Researcher: What is the target?

Modeller: A GIY-YIG domain-containing protein from unclassified Methanomassiliicoccales, possibly just one domain of it. Structures and binding effects here come from computed models, not measurements.

Researcher: The target sequence is MKGSYLLILELPQRLEVVVGKLGKMSLQPGLYIYAGSAQSGLESRLGRHFSQDKKKHWHIDYLLEHADLIGAFLLEGGDKECELNRMVDQTAGCTRVGNGFGSSDCCCRTHLHLVTDEALPLILNELRWMQ

The starting antibody Fv is VH: QVQLVQSGAEVKKPGSSVKVSCKASGYTSSIYPTHWVRQAPGQGLEWIGYIFRGKGQTEYNQKFKDKATITADESTNTAYMELSSLRSEDTAVYYCARLGTKHNYWGQGTLVTVSS VL: DIQMTQSPSTLSASVGDRVTITCSASSSVILLHWYQQKPGKAPKLLIYTASNLASGVPARFSGSGSGTEFTLTISSLQPDDFATYYCHQNFNNPLTFGQGTKVEVK

Folding the sequences together gives this model.
Amino acid sequence: MKGSYLLILELPQRLEVVVGKLGKMSLQPGLYIYAGSAQSGLESRLGRHFSQDKKKHWHIDYLLEHADLIGAFLLEGGDKECELNRMVDQTAGCTRVGNGFGSSDCCCRTHLHLVTDEALPLILNELRWMQ
Amino acid sequence: QVQLVQSGAEVKKPGSSVKVSCKASGYTSSIYPTHWVRQAPGQGLEWIGYIFRGKGQTEYNQKFKDKATITADESTNTAYMELSSLRSEDTAVYYCARLGTKHNYWGQGTLVTVSS
Amino acid sequence: DIQMTQSPSTLSASVGDRVTITCSASSSVILLHWYQQKPGKAPKLLIYTASNLASGVPARFSGSGSGTEFTLTISSLQPDDFATYYCHQNFNNPLTFGQGTKVEVK
């Protein structure tokens, strides 16, 4: 199945981590949103994100070792990742995190954002219109 | 430290309604979804639904869509679940919970007893 | 809806026994959790994402499995472990629980 998704993550403490080719990243504690998609095998892709024994294949896998997933929103169609990410990027209270994080298949600068408490309801409201 | 404190036990007549509260402290509940789960006497756990923030997205188990209404008040960090048109099979302990992948926090439960 | 079926429904065991509880799902499960519940208490998270120990959970608990078949194991049952155990899928709405497995003293 093709699908696009947003993951809503809580990072409880500052994290220093090496994320593949992106190198060392310093992530402050807080709420993060990640936009992703799968052209096939959506359920398998999501299952790998949360697997304990996985090799880290995606940039998000490095964050998921330390973050708590508190919500996920799925849209049909594997072609909506960039649209989802642009919606988050354009929302007041969302800050780009990393350069090239999760965006190798998209012209967006990053698919990971740090999100304020005030931004989350705006994002959830916009999601209603994209479904 | 995160705590979820629920309102006290209720005894209700069939046909009435009840509103259970769930107050969060130690962290702002407006960021995290509040889930509601019921457990009838001697039975397992059933998911009722959740709410993201006071104006955010709600989602319900279809079984409870016409029974339960979930709301929240951001100014008091409190979520609510109202059960309408109560019947004896609605007798259960009702929990609120934050159900993250790594961390879970549960309220103490609210016993709602529906008796004629 | 993803239906979760646990086996056995009830298990009689003695302190020191190895206890195995299975959870079978009607379709693939992405996030599988195990909970312990004692009478009059809220459920307590034991295992998250099939195989990861939750904070403060003794090492005698372990989880395994993927897809549709999952197992909770208690390597050496202790007196504190007599309780009811639930598997839970926490991704596809409606979220669903197994019917529970009661582990009781033999």

Where does it sit?

Modeller: Numbering runs sequentially along each chain, and residues without a heavy or light label are the target's. The heavy chain covers hydrophobic Ile8, Ile70, Phe73, Leu120 and Leu124 and hydrogen-bonds around Asp68. The light chain meets Glu43, Phe50 and Gln52.

Researcher: What does heavy Gly54→Ala + light Asn90→Thr do?

Modeller: It is predicted to boost binding greatly and becomes the working design. Neither position had a steady contact. Now heavy Ala54, in CDR-H2, packs against Leu120 and Pro121, and light Thr90, in CDR-L3, hydrogen-bonds to the Gln131 backbone. The pose shifts, bringing heavy Thr28 to Asp117 and heavy Pro33 to Trp129. Either mutation could be responsible.

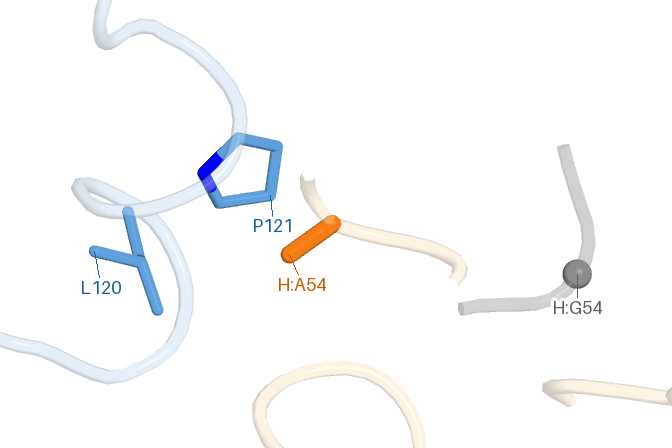
Heavy Gly54→Ala near Leu120 and Pro121, with the old side chain gray, the new orange and target residues blue. These views use one predicted model apiece and draw its polar contacts as dashes; the text follows the consensus of the predictions, so the two can differ.

Researcher: And heavy Ile31→Met + light Ser51→His?

Modeller: Predicted affinity is much lower. Heavy Ile31, in CDR-H1, lay against Asp117 and Leu120, while light Ser51 only grazed Asp53. The mutant has no reliable pose, so the cause is unclear.

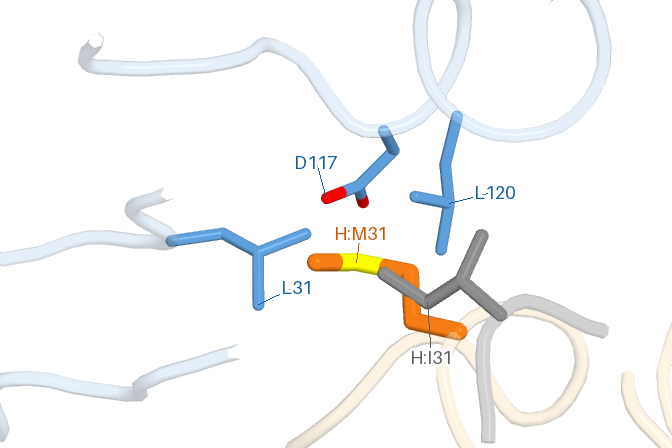
Heavy Ile31→Met overlaid near target Leu31, Asp117 and Leu120.

Researcher: What about heavy Ile31→Gly + light Ile30→Phe?

Modeller: This is expected to reduce affinity sharply, again without a trustworthy pose. Glycine removes the side chain that met Leu120, and phenylalanine may fit poorly where light Ile30, in CDR-L1, touched Glu43.

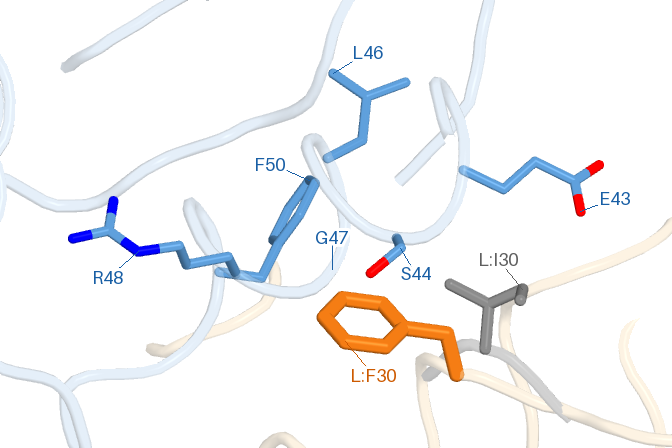
Light Ile30→Phe overlaid near Glu43, Gly47 and Phe50.

Researcher: Heavy Tyr50→Met + heavy Leu99→Phe?

Modeller: The pair is predicted to diminish binding. Heavy Tyr50 brushed Trp129, and the backbone of heavy Leu99, in CDR-H3, bonded to Gln131. Neither replacement holds a contact. Heavy Pro33 also leaves Trp129 and heavy His35 loses its Gln131 hydrogen bond, suggesting a looser grip on the target's C-terminal end.

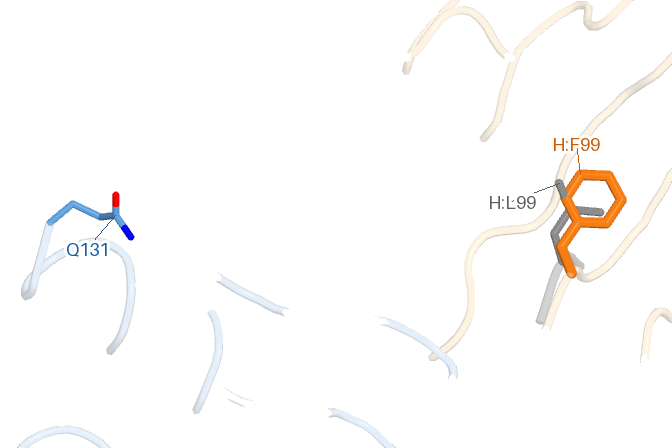
Heavy Leu99→Phe with Gln131.

Researcher: How does heavy Thr28→Lys + heavy Phe52→Val fare?

Modeller: Predicted affinity is lower. Heavy Thr28 hydrogen-bonded to Asp117, which lysine hardly reaches despite its complementary charge. Heavy Phe52 spanned Phe73 and Trp129, whereas the smaller valine keeps only Trp129.

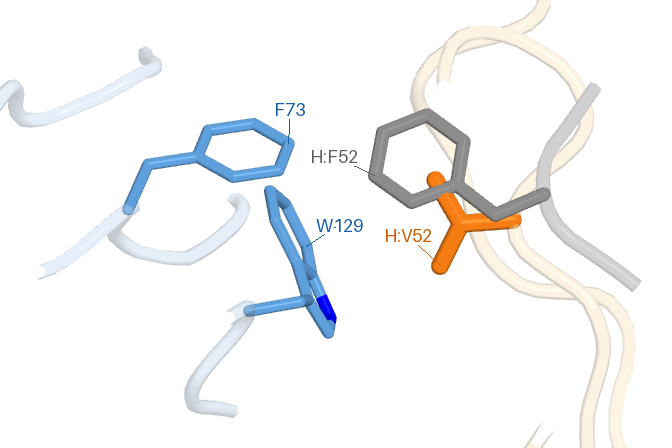
Heavy Phe52→Val with Phe73 and Trp129.

Researcher: Heavy Leu99→Met + light Tyr48→Gly?

Modeller: That is expected to reduce affinity. Heavy Met99 loses the Gln131 bond and just skims Leu69, while glycine removes the framework ring that rested on Gln52. The pose moves, and heavy Pro33 and heavy Phe52 release Trp129.

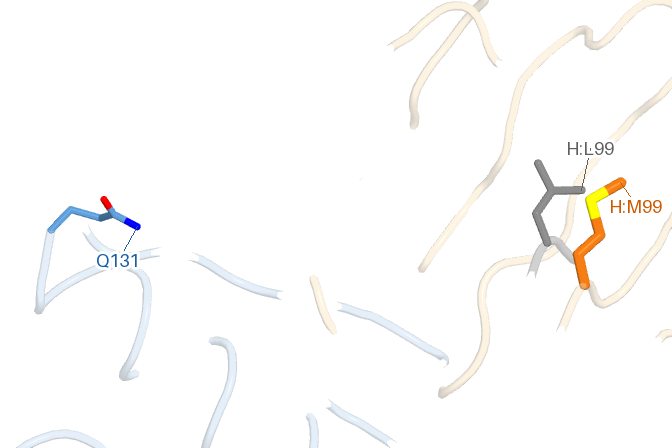
Heavy Leu99→Met with Gln131.

Researcher: What happens with heavy Pro33→Phe + light Leu31→Phe?

Modeller: Predicted affinity drops. Heavy position 33 trades Trp129 for Ile70 and Leu120, and light position 31 adds Leu46 and Ala72 to its Phe50 contact. Both rings find hydrophobic partners, but the binder shifts off Asp117, so the new packing apparently fails to repay what is displaced.

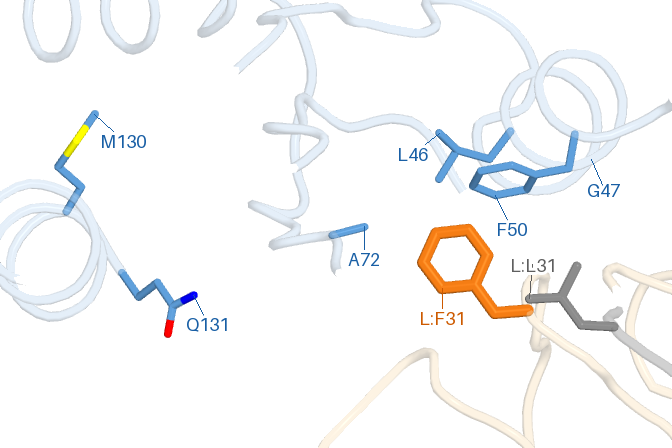
Light Leu31→Phe with Leu46, Phe50 and Ala72.

Researcher: Heavy Leu99→Gln + light Ile30→Ser?

Modeller: It is predicted to diminish binding severely, and no dependable pose emerges. Polar side chains replace hydrophobic ones beside Gln131 and Glu43, which might weaken packing at both spots.

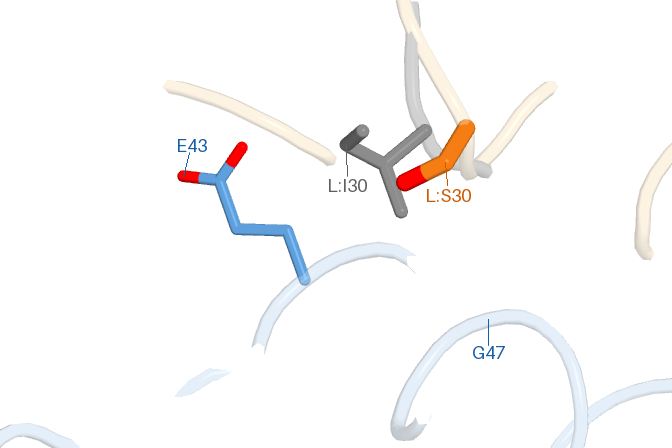
Light Ile30→Ser overlaid near Glu43 and Gly47.

Researcher: And heavy Thr28→Glu + heavy Tyr50→His?

Modeller: Predicted affinity is far lower. The former contacts with Asp117 and Trp129 vanish, and neither new residue finds a partner. Glutamate may be repelled by Asp117. The shifted pose also breaks the bond from heavy His35 to Gln131.

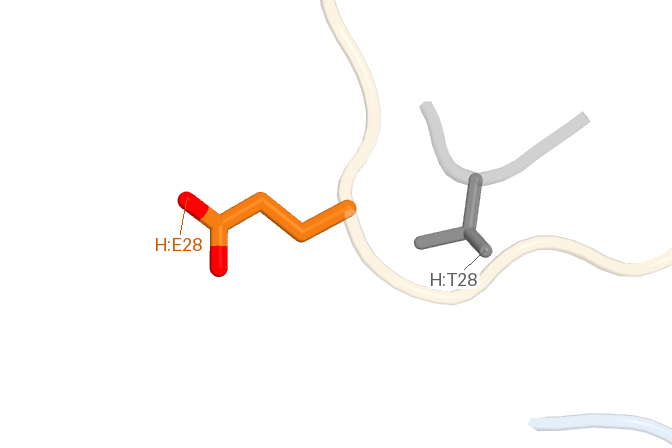
Heavy Thr28→Glu, with no target residue close enough to draw.

Researcher: What about light Asn52→Thr + light Thr90→Ser?

Modeller: Expect a large reduction in affinity, with no credible modelled pose. Light Asn52, in CDR-L2, hydrogen-bonded to Ser51 and the backbones of Gln52 and Asp53, a network that shorter threonine may not reach. Serine keeps the hydroxyl of light Thr90 but lacks its methyl.

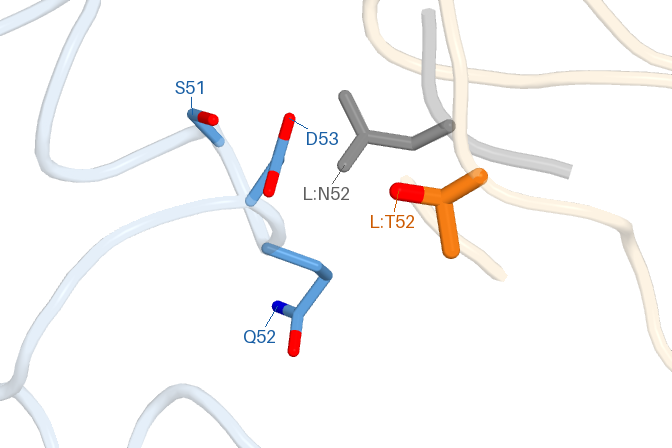
Light Asn52→Thr with Ser51, Gln52 and Asp53.

Researcher: And light Asn52→Thr + light Thr90→Asp?

Modeller: Predicted affinity is again much lower, and the pose uncertain. Aspartate cannot donate a hydrogen bond to the Gln131 backbone as threonine can. Both mutants alter both positions, so the shared light Asn52→Thr is only a suspect.

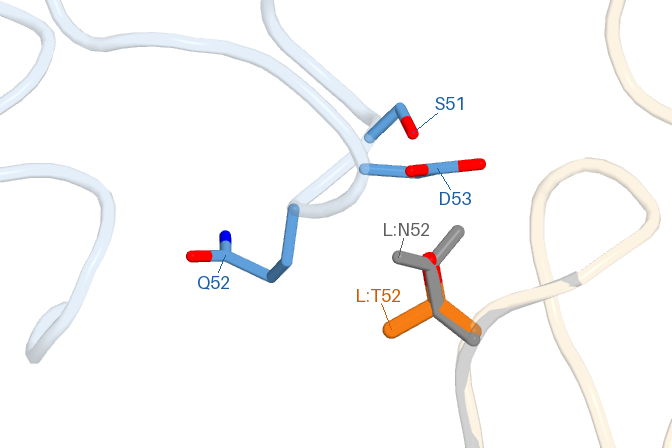
Light Asn52→Thr overlaid near Ser51, Gln52 and Asp53.

Researcher: Heavy Pro33→Phe + heavy Phe52→Pro?

Modeller: This is predicted to diminish binding. Both original residues leaned on Trp129. In the shifted pose, heavy Phe33 meets target Leu31 and Ile70 instead, and heavy Pro52 has no lasting contact. New bonds from heavy His103 to Asp68 seemingly do not compensate.

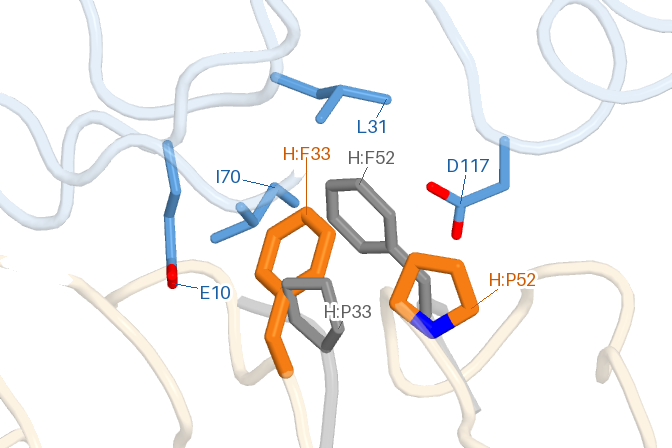
Heavy Pro33→Phe + heavy Phe52→Pro near target Glu10, Leu31, Ile70 and Asp117.

Researcher: How about heavy Thr101→Val + light Tyr48→Gln?

Modeller: Predicted affinity falls steeply, leaving no reliable pose. Heavy Thr101, in CDR-H3, hydrogen-bonded to Asp68 and Leu69, and valine has its shape without its hydroxyl. Losing the light Tyr48 ring against Gln52 could also matter.

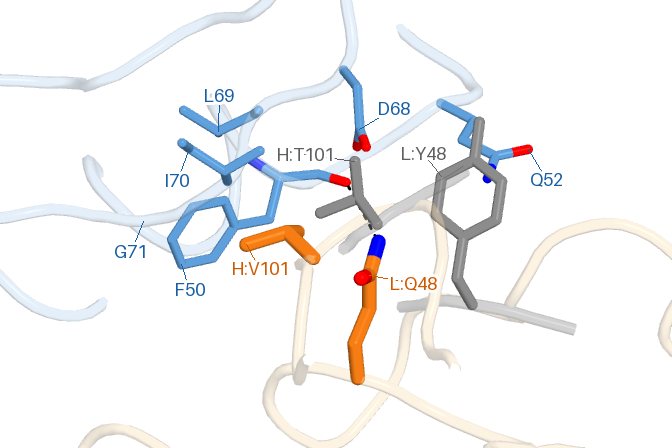
Heavy Thr101→Val + light Tyr48→Gln with Phe50, Gln52, Asp68 and Leu69.

Researcher: Heavy Ile31→Pro + heavy Lys55→Phe?

Modeller: The mutant is expected to reduce affinity greatly. Heavy Lys55, in CDR-H2, lay along Phe73, Arg128 and Trp129 and bonded to the Asn125 and Leu127 backbones. Here phenylalanine touches only Leu124. Heavy Pro31 keeps Leu120 but swaps Asp117 for target Leu31, and the pose shifts, perhaps because proline constrains the loop.

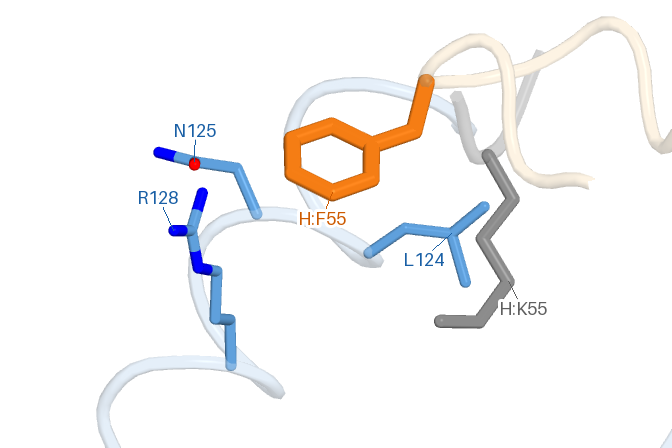
Heavy Lys55→Phe with Leu124, Asn125 and Arg128.

Researcher: What does heavy Leu99→Met + heavy Gly100→Leu do?

Modeller: Predicted affinity is far lower, with no convincing pose. Heavy Leu99 bonded to Gln131, and heavy Gly100 sat just beside Asp68 and Leu69, where leucine may crowd the interface or distort CDR-H3.

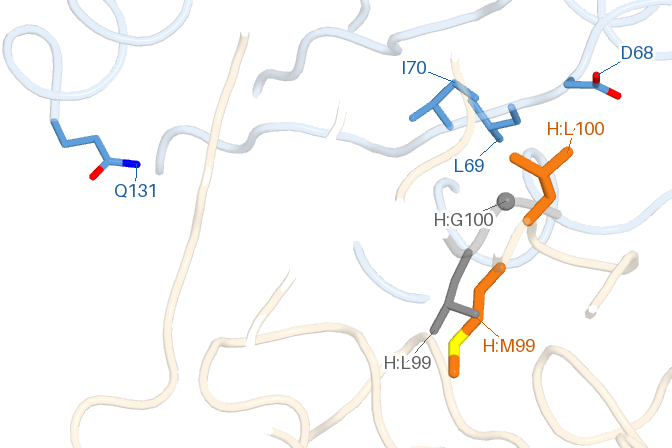
Heavy Leu99→Met + heavy Gly100→Leu with Asp68, Leu69, Ile70 and Gln131.

Researcher: Heavy Ala54→Ser + light Ile30→Val?

Modeller: It is predicted to diminish binding. Light Val30 retains Glu43, but heavy Ser54 loses Leu120 and scarcely meets Pro121. A hydroxyl probably suits that nonpolar patch less than alanine's methyl, though the mutations are not separated.

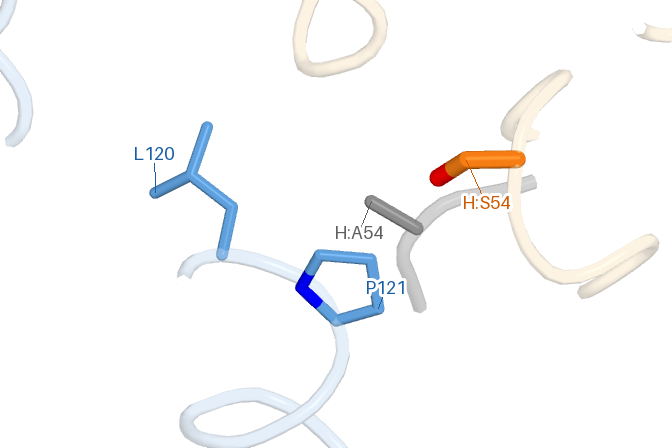
Heavy Ala54→Ser with Leu120 and Pro121.

Researcher: And heavy Lys55→Phe + heavy Gln57→Arg?

Modeller: This is expected to enhance affinity and becomes the working design. Heavy Phe55 gives up lysine's hydrogen bonds but nestles among target Ile8, Leu31, Ile33, Phe73, Leu120 and Leu124. Heavy Gln57 only grazed Trp129, whereas arginine packs against Phe73 and bonds to the Leu124 and Leu127 backbones, plausibly taking over lysine's role. The pose shifts, dropping Asp117 contacts and adding a salt bridge from heavy Arg98 to Asp68. Given its earlier result, this phenylalanine appears to depend on the accompanying mutation.

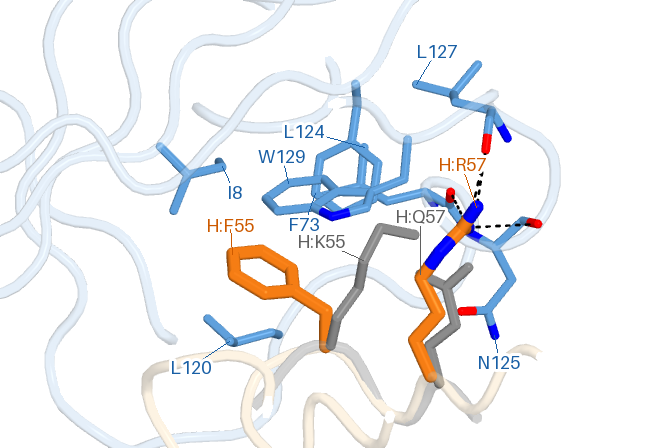
Heavy Lys55→Phe + heavy Gln57→Arg with Ile8, Phe73, Leu120, Leu124 and Leu127.

Researcher: Which design is best overall?

Modeller: That one, carrying heavy Gly54→Ala + heavy Lys55→Phe + heavy Gln57→Arg + light Asn90→Thr. Its predicted affinity is much higher than the starting design's, and its interface is modelled confidently.

Its sequence is VH: QVQLVQSGAEVKKPGSSVKVSCKASGYTSSIYPTHWVRQAPGQGLEWIGYIFRAFGRTEYNQKFKDKATITADESTNTAYMELSSLRSEDTAVYYCARLGTKHNYWGQGTLVTVSS VL: DIQMTQSPSTLSASVGDRVTITCSASSSVILLHWYQQKPGKAPKLLIYTASNLASGVPARFSGSGSGTEFTLTISSLQPDDFATYYCHQTFNNPLTFGQGTKVEVK

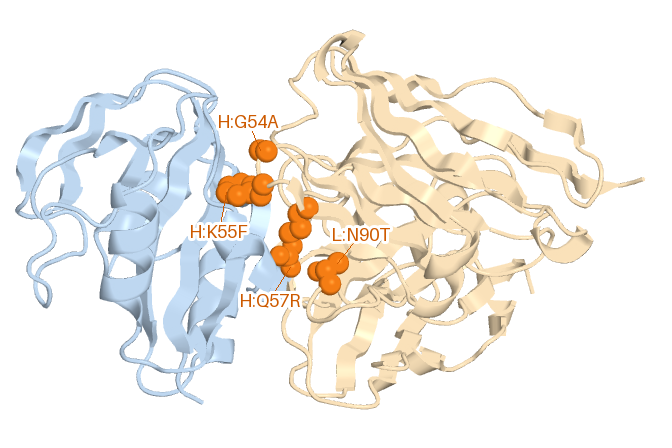
The final complex, target pale blue and binder pale orange, with changed side chains as orange spheres.

Researcher: What does this target want from a binder?

Modeller: The predictions favor an aromatic ring at heavy 55 in the hydrophobic patch around Phe73, paired with arginine at heavy 57 for backbone bonds and alanine at heavy 54. They favor holding Trp129 with heavy Pro33, Tyr50 and Phe52, and Gln131 with hydrogen bonds from heavy His35 and light Thr90. Heavy Arg98 complements Asp68, light Asn52 bonds to the Gln52 backbone, and light Ile30 and Leu31 pack against Glu43 and Phe50.

They disfavor bulk at heavy 33 or 100, smaller residues at heavy 52, and replacing heavy Ile31, Leu99 or Thr101, or light Tyr48 or Asn52. Every mutation came in a pair, so these individual preferences remain inferences.